Edits to a minibinder against a Lon N-terminal domain-containing protein

The target was a Lon N-terminal domain-containing protein from Bacteriovoracaceae.

Target sequence: MNMRTKSLYPYAGQYCPVDIFGYASNGIPGIEIVGVGKYARSMKEKFIYLSRKNKLKFPMKRFVLCVEGELEGKKFKDEEYRYLELPLLLMLWSLTGHLPLQALEDCFAAGKISVEGEVTALELTENQQIALWELFNLNDSQSLKVIAPNKTRVYEEYYHLPFEGLMDSLLINNT

Starting binder sequence: MKTKEELEKKLERKIKILEKIMTGKAIKELAGPKGNPEIVETLKKAQVKNYKEIIEDIKKEIE

The predicted pose of the binder on its target:
Amino acid sequence: MNMRTKSLYPYAGQYCPVDIFGYASNGIPGIEIVGVGKYARSMKEKFIYLSRKNKLKFPMKRFVLCVEGELEGKKFKDEEYRYLELPLLLMLWSLTGHLPLQALEDCFAAGKISVEGEVTALELTENQQIALWELFNLNDSQSLKVIAPNKTRVYEEYYHLPFEGLMDSLLINNT
Amino acid sequence: MKTKEELEKKLERKIKILEKIMTGKAIKELAGPKGNPEIVETLKKAQVKNYKEIIEDIKKEIE
Repeated sequence: MNMRTKSLYPYAGQYCPVDIFGYASNGIPGIEIVGVGKYARSMKEKFIYLSRKNKLKFPMKRFVLCVEGELEGKKFKDEEYRYLELPLLLMLWSLTGHLPLQALEDCFAAGKISVEGEVTALELTENQQIALWELFNLNDSQSLKVIAPNKTRVYEEYYHLPFEGLMDSLLINNT
Repeated sequence: MKTKEELEKKLERKIKILEKIMTGKAIKELAGPKGNPEIVETLKKAQVKNYKEIIEDIKKEIE
């Protein structure tokens, strides 16, 4: 099972678009995060913690999450690499089958996730929101499904999927 | 500060988005052909609640 989605992270005063992809395979069970260099371990441990907190039982498979970009050589201020946490977690939980989503290609997510499971979405100015269309070569704002918390004002011009609704779906699907 | 005209155009756009959400088409595509109807409805309800609150906030700002 293979999946792709879209994200952004801030770096050096710019917003860097990235593609995220992942797959599940038969192999040594576990989670592998590729393309984020030294930040992979902290993300992996946070995802394991959040998965256990939500009582998710993972299939005995190898899950690989890949960030297509050049994060490995970058030195981030203020932990801005963490805006990739939301799309990576959503992909993980979709690959494991706990989120009942089949296609993330038309989705965008950028958000930090706390150990309590709360999401802080990446904030964009109005000019940066217009640039989002251009970065992803979109025809209009409604062709991109934006996953973010309720009432995230920077994304109100998009087709907004509330993160809270996805969490409710996670509960229903796994209880 | 936005003008009344700008706020009214914004409100119209949000109402159109809510109308699309009410069809449930995008959520069904996301969940796929084997999607659980209960899950589809849960996601749709969350979207509707979110947009109704946004619409109400815009209406208050127009006042």

All structures and binding outcomes here were predicted by computation, and none was measured in an assay.

The first candidate carried A26S, in the binder's second helix, and was predicted to bind about as well as before. Alanine had rested against the target's Y159, and serine did the same, its hydroxyl finding no partner on the target. A salt bridge appeared between binder E53 and target K151, without evident benefit. The starting sequence remained the working design.

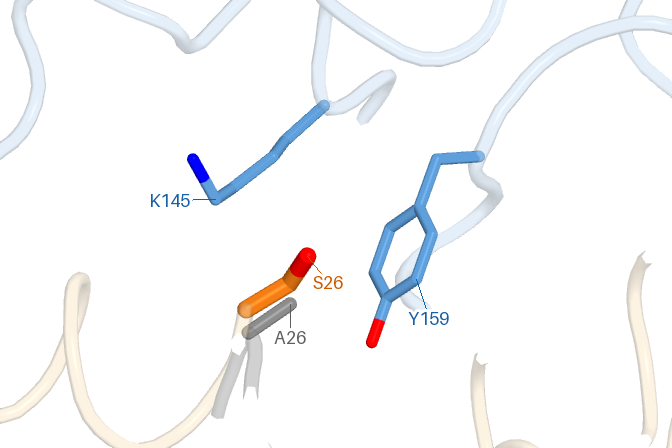
A26S, with the old side chain in gray, the new one in orange, and target residues K145 and Y159 in blue. The close-ups each come from a single predicted structure, whose polar contacts are dashed; the text follows the consensus of the predictions, so the two can differ.

For the binder carrying L43A, in the third helix, predicted association was disfavored relative to the working design. Leucine had lain against the target's G165 and L166, and with alanine the binder could not be placed reliably. Glycine leaves room on a helix surface for a neighbor's side chain, and a methyl group was probably too short to fill it. Leucine stayed.

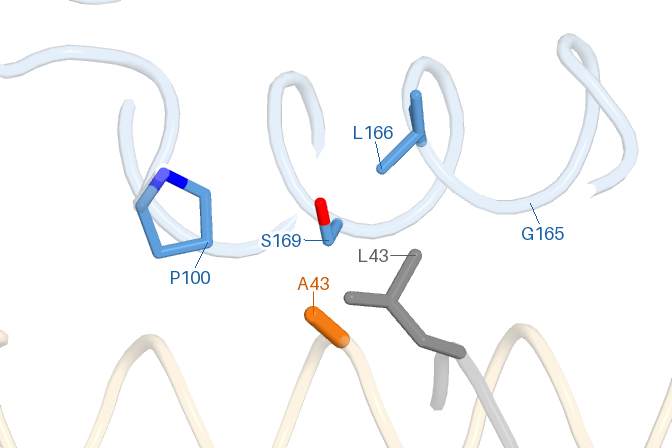
L43A beside target residues P100, G165, L166 and S169.

I27K, in the second helix, had no appreciable effect on computed binding. Isoleucine had only grazed the target's Y159 and L161. Lysine leaned on Y159 but brought its positive charge near the target's K145, and binder I21 and A26 lost their own contacts with Y159. Farther away, binder E61 paired with target R153. The gains and losses may have cancelled, and the edit was not kept.

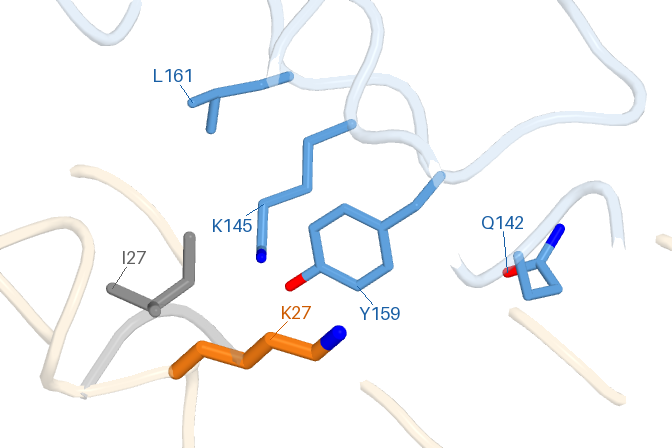
I27K among target residues Q142, K145, Y159 and L161.

With R13Y, in the first helix, predicted affinity held. Arginine had formed a salt bridge with the target's E157. Tyrosine stayed against that residue and hydrogen bonded to its backbone, as well as to target S141 and Q142. This looked like an even trade of a charge pair for neutral polar contacts, and the working design was unchanged.

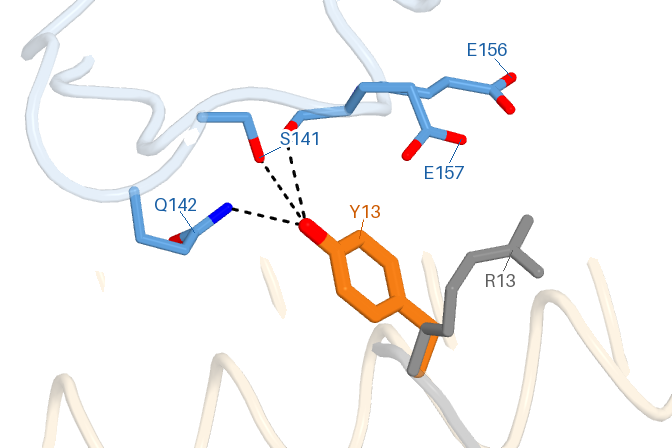
R13Y with target residues S141, Q142, E156 and E157.

The modelled grip of the A31L variant, edited in the second helix, tightened greatly. Alanine had scarcely reached the target's P100 and Q102, whereas leucine settled against the P100 ring. Covering that nonpolar loop surface was a plausible source of the gain. The binder's third helix also adjusted, with A46 meeting target P162 and both I54 and D57 engaging target R153, although some other contacts lapsed. This candidate became the working design.

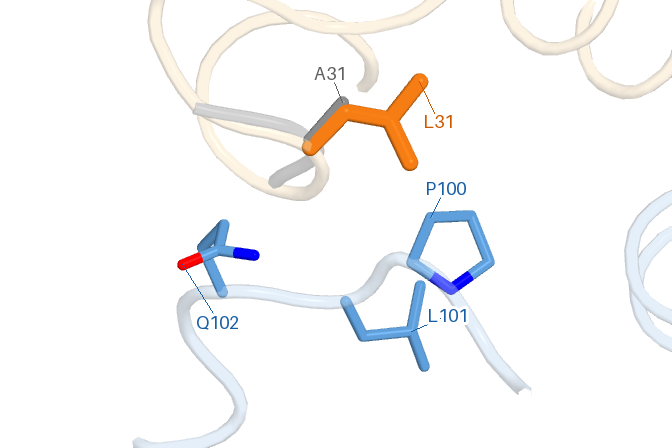
A31L next to target residues P100, L101 and Q102.

When L43V was introduced into the third helix, the prediction was looser binding. Where leucine had sat firmly on the target's G165 and L166, valine only brushed them and nearby L161. It kept the hydrophobic character but apparently lacked the reach, and its beta branch is also less suited to a helix. The edit was dropped.

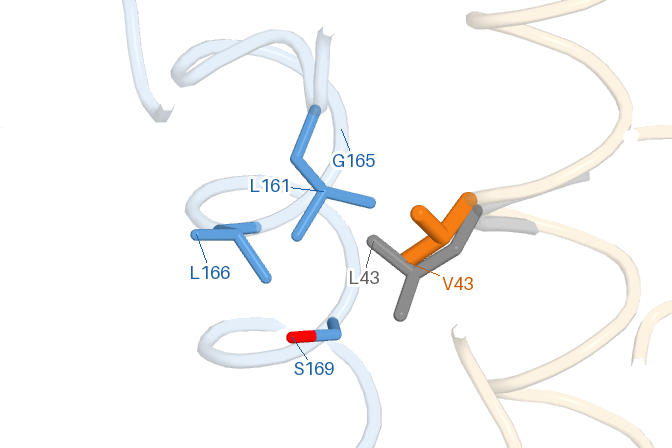
L43V facing target residues L161, G165, L166 and S169.

As for L43Y, at the same position, the binder ended up with far worse predicted binding. The leucine contacts with target G165 and L166 gave way to a complex with no dependable arrangement. There were thus no new contacts to interpret, though a rigid ring with a polar tip may have been hard to fit so near the target helix. Leucine was retained.

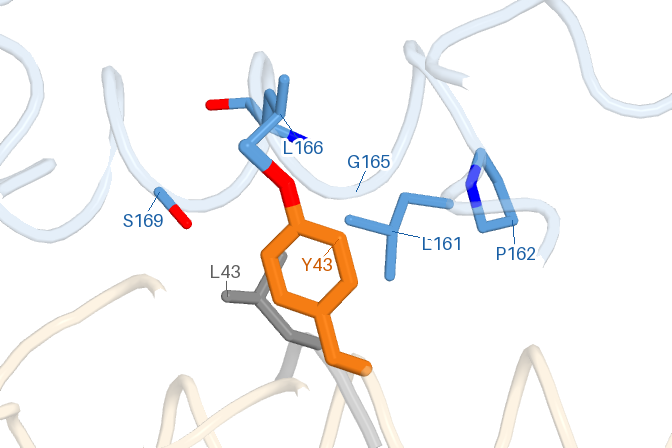
L43Y with target residues L161, P162, G165, L166 and S169.

For the candidate carrying I39F, in the third helix, computed association was strongly disfavored relative to the working design. Isoleucine had nestled between the target's loop residue P100 and its helical residues S169, I172 and N173. Phenylalanine left I172 and reached target L99 and L166, while binder E29 lost its salt bridge to target K145 and binder A46 came off target P162. The ring found plenty to touch, so the contacts did not readily explain so large a loss; its bulk may have disturbed the seating of the helices. It was not carried forward.

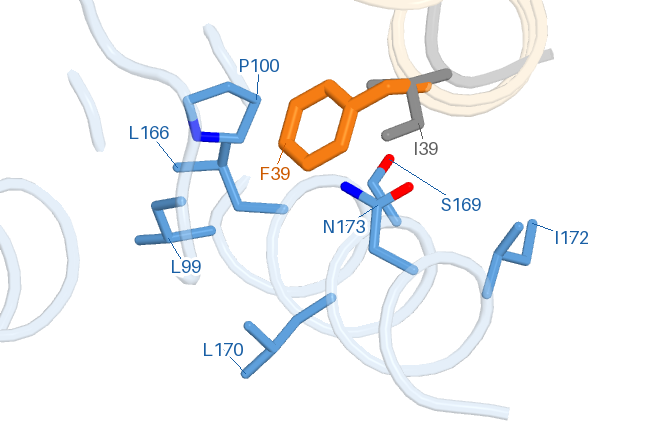
I39F among target residues L99, P100, L166, S169, L170, I172 and N173.

Q47D, farther along the third helix, was unfavorable for predicted binding. Glutamine had lain against the target's Y159 and L161, hydrogen bonding to Y159 and to the backbone of H160. Aspartate kept the Y159 bond and touched target L161 and P162, but lost the backbone bond. Placing a carboxylate against this largely nonpolar strand probably carried a desolvation cost. The working design stayed as it was.

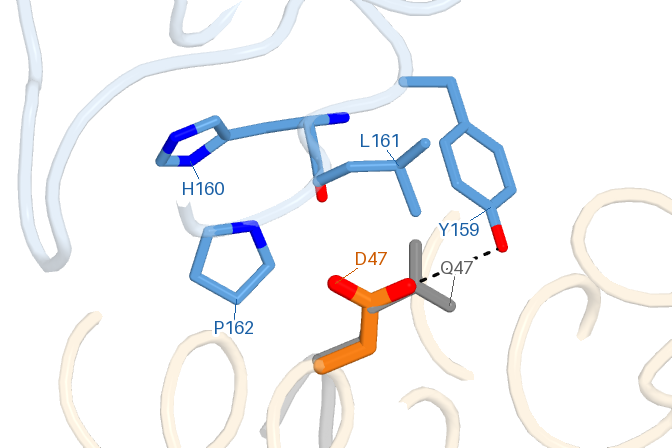
Q47D alongside target residues Y159, H160, L161 and P162.

As a result of A26Y and L31P, made together in the second helix, predicted affinity fell sharply. The old residues had touched target Y159 and P100, respectively, and the edited binder had no well-defined placement. Proline could have distorted the helix while removing the useful leucine, and tyrosine could have crowded Y159, but their effects could not be separated. Both were discarded.

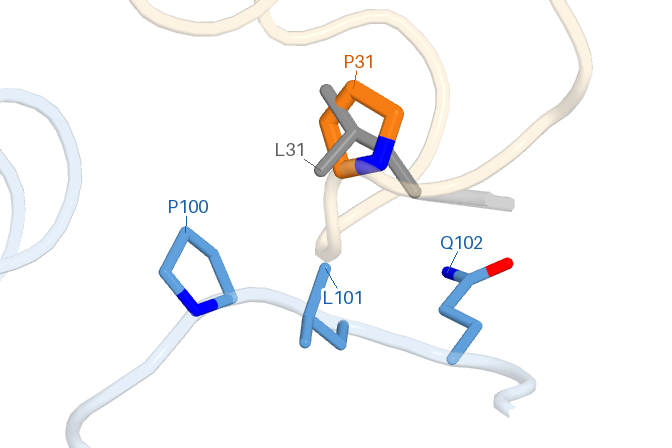
L31P near target residues P100, L101 and Q102.

The computed grip of the L43F variant, back in the third helix, loosened greatly. Phenylalanine still touched the target's G165 and L166 and added L161, but binder Q47 lost contact with L161 and binder T42 with target I172. Since this ring had no hydroxyl, polarity alone was unlikely to explain the earlier tyrosine result. With alanine and valine also worse, the site seemed to select for leucine's size and shape, and leucine stayed.

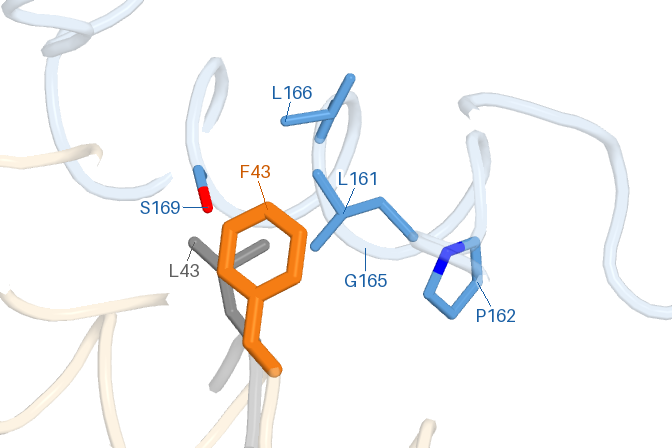
L43F opposite target residues L161, P162, G165, L166 and S169.

Introducing R13K in the first helix together with E29Y in the second gave looser predicted binding. Lysine preserved arginine's salt bridge to the target's E157. Glutamate had paired with target K145 while sitting near the like charge of target D106; tyrosine gave up both interactions and made a backbone hydrogen bond to target Q102. The lost attraction may have outweighed the relieved repulsion, but neither edit was tested alone, and neither was kept.

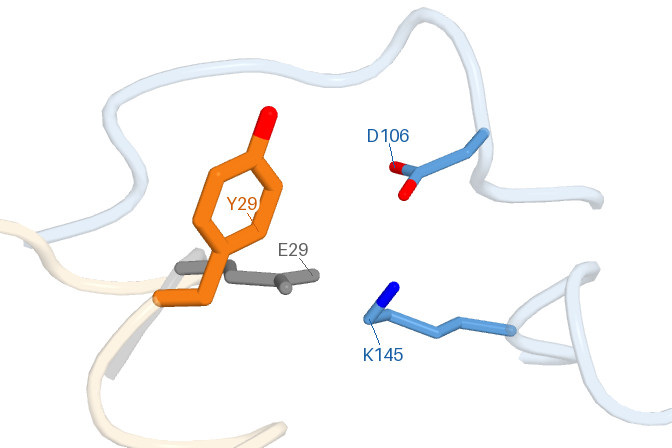
E29Y with target residues D106 and K145.

As for L30A, in the second helix, the binder was predicted to bind far worse. Leucine had rested on the target's L101 while its main chain hydrogen bonded to the backbone of target Q102 and A103. With alanine, no trustworthy binding mode emerged. Alanine can make the same backbone bonds in principle, which suggested that the leucine side chain held this segment in position to form them. The edit was rejected.

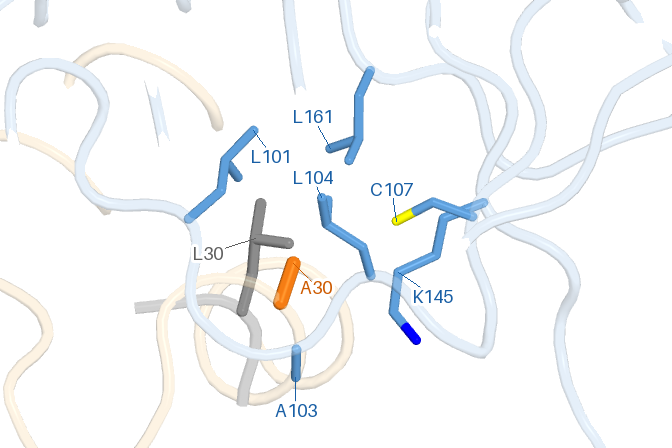
L30A amid target residues L101, A103, L104, C107, K145 and L161.

For the binder carrying K2Y in its N-terminal loop and A46I in its third helix, modelled association was less favorable than for the working design. Tyrosine replaced lysine's salt bridge to target E126 with a hydrogen bond and close contact. Isoleucine touched target P162, as alanine had, but binder E38 and T42 came away from target I172, and binder I39 from target P100. Added bulk may have lifted that end of the helix, or the lost charge pair may have mattered. Both edits were left behind.

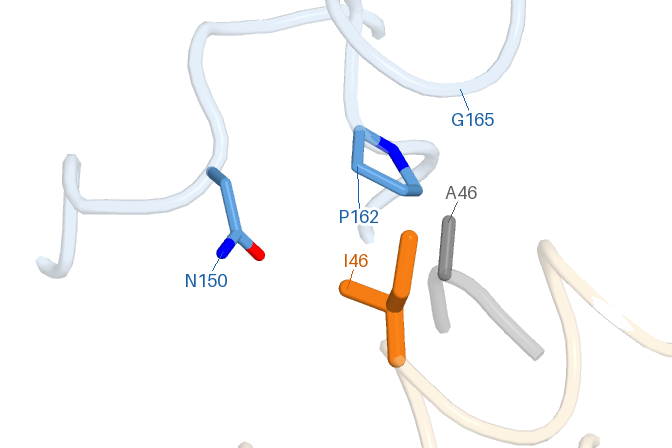
A46I beside target residues N150, P162 and G165.

K10M in the first helix, combined with Q47T in the third, was favorable for predicted binding. Methionine gave up lysine's salt bridge to target E156 and only skimmed that residue and R153. Threonine lost glutamine's hydrogen bonds to target Y159 and H160 and sat against P162, where a small, uncharged side chain might fit more comfortably than aspartate had. Elsewhere, binder R13, I17 and T42 gained contact with target E157, Y159 and D168, respectively, while binder K14 and E29 lost salt bridges. These contacts did not clearly account for the improvement, and neither edit could be credited alone. Both joined A31L in the working design.

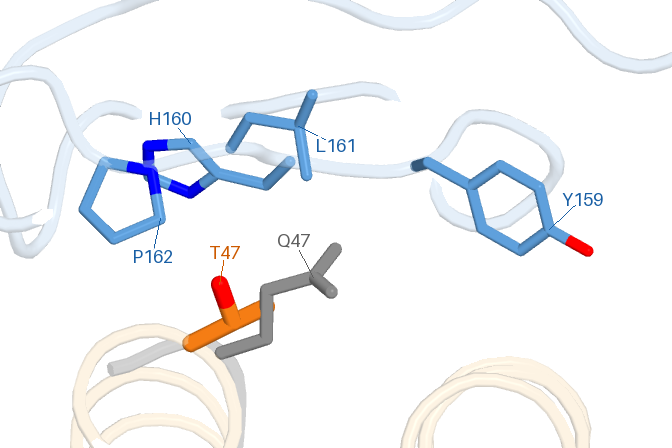
Q47T alongside target residues Y159, H160, L161 and P162.

As a result of R13Y, now made in the first helix of this new working design, predicted affinity increased. Arginine had lain along the target's E156 and E157, with a salt bridge to the latter. Tyrosine stayed against both without the charge pair. Binder M10 closed onto target E156 and binder L30 reached target L161, while binder I39 lost target I172. Because the same edit had been neutral in the starting sequence, its benefit appeared to depend on the intervening edits, perhaps on the methionine one turn away. It was kept.

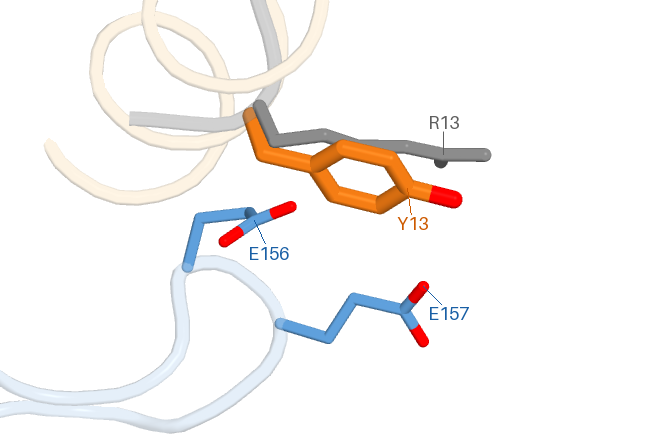
R13Y with target residues E156 and E157.

The best design overall carried K10M, R13Y, A31L and Q47T. It was predicted to bind far better than the start, with a confidently modelled interface.

Final binder sequence: MKTKEELEKMLEYKIKILEKIMTGKAIKELLGPKGNPEIVETLKKATVKNYKEIIEDIKKEIE

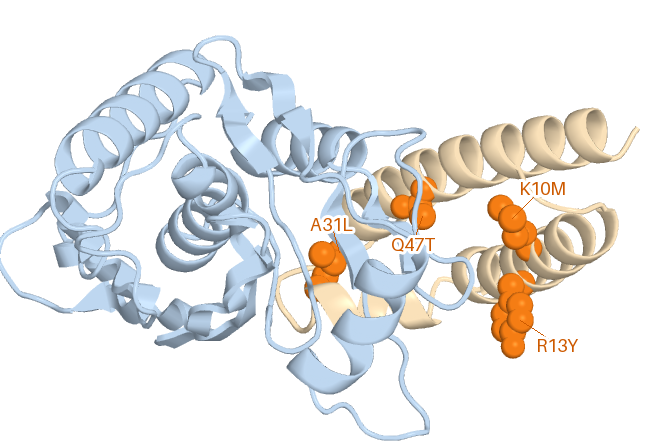
The final complex, with the target in pale blue, the binder in pale orange, and the side chains changed by K10M, R13Y, A31L and Q47T as orange spheres.

Taken together, the predictions favored well-fitted aliphatic side chains against the target's P100 loop and the helix bearing G165 and L166. On the binder, that meant leucine at 30 against target L101, K145 and L161, leucine at 31 over P100, isoleucine at 39 between P100 and N173, and leucine at 43 on G165 and L166. Along the target's E156 to P162 stretch, they favored binder M10 and T47 as a pair, and Y13 in the design that already held those and L31. Binder N50 and Y51 supplied hydrogen bonds to the target backbone, and binder D57 a salt bridge to target K151, though these positions were never varied.

The predictions argued against shortening binder L30 or L43, putting aromatic rings at 39 or 43, or placing aspartate at 47. They also disfavored A26Y with L31P, R13K with E29Y, and K2Y with A46I, each judged only as a pair. Some salt bridges could be given up, whereas the size and shape of the central hydrophobic side chains appeared to leave little latitude.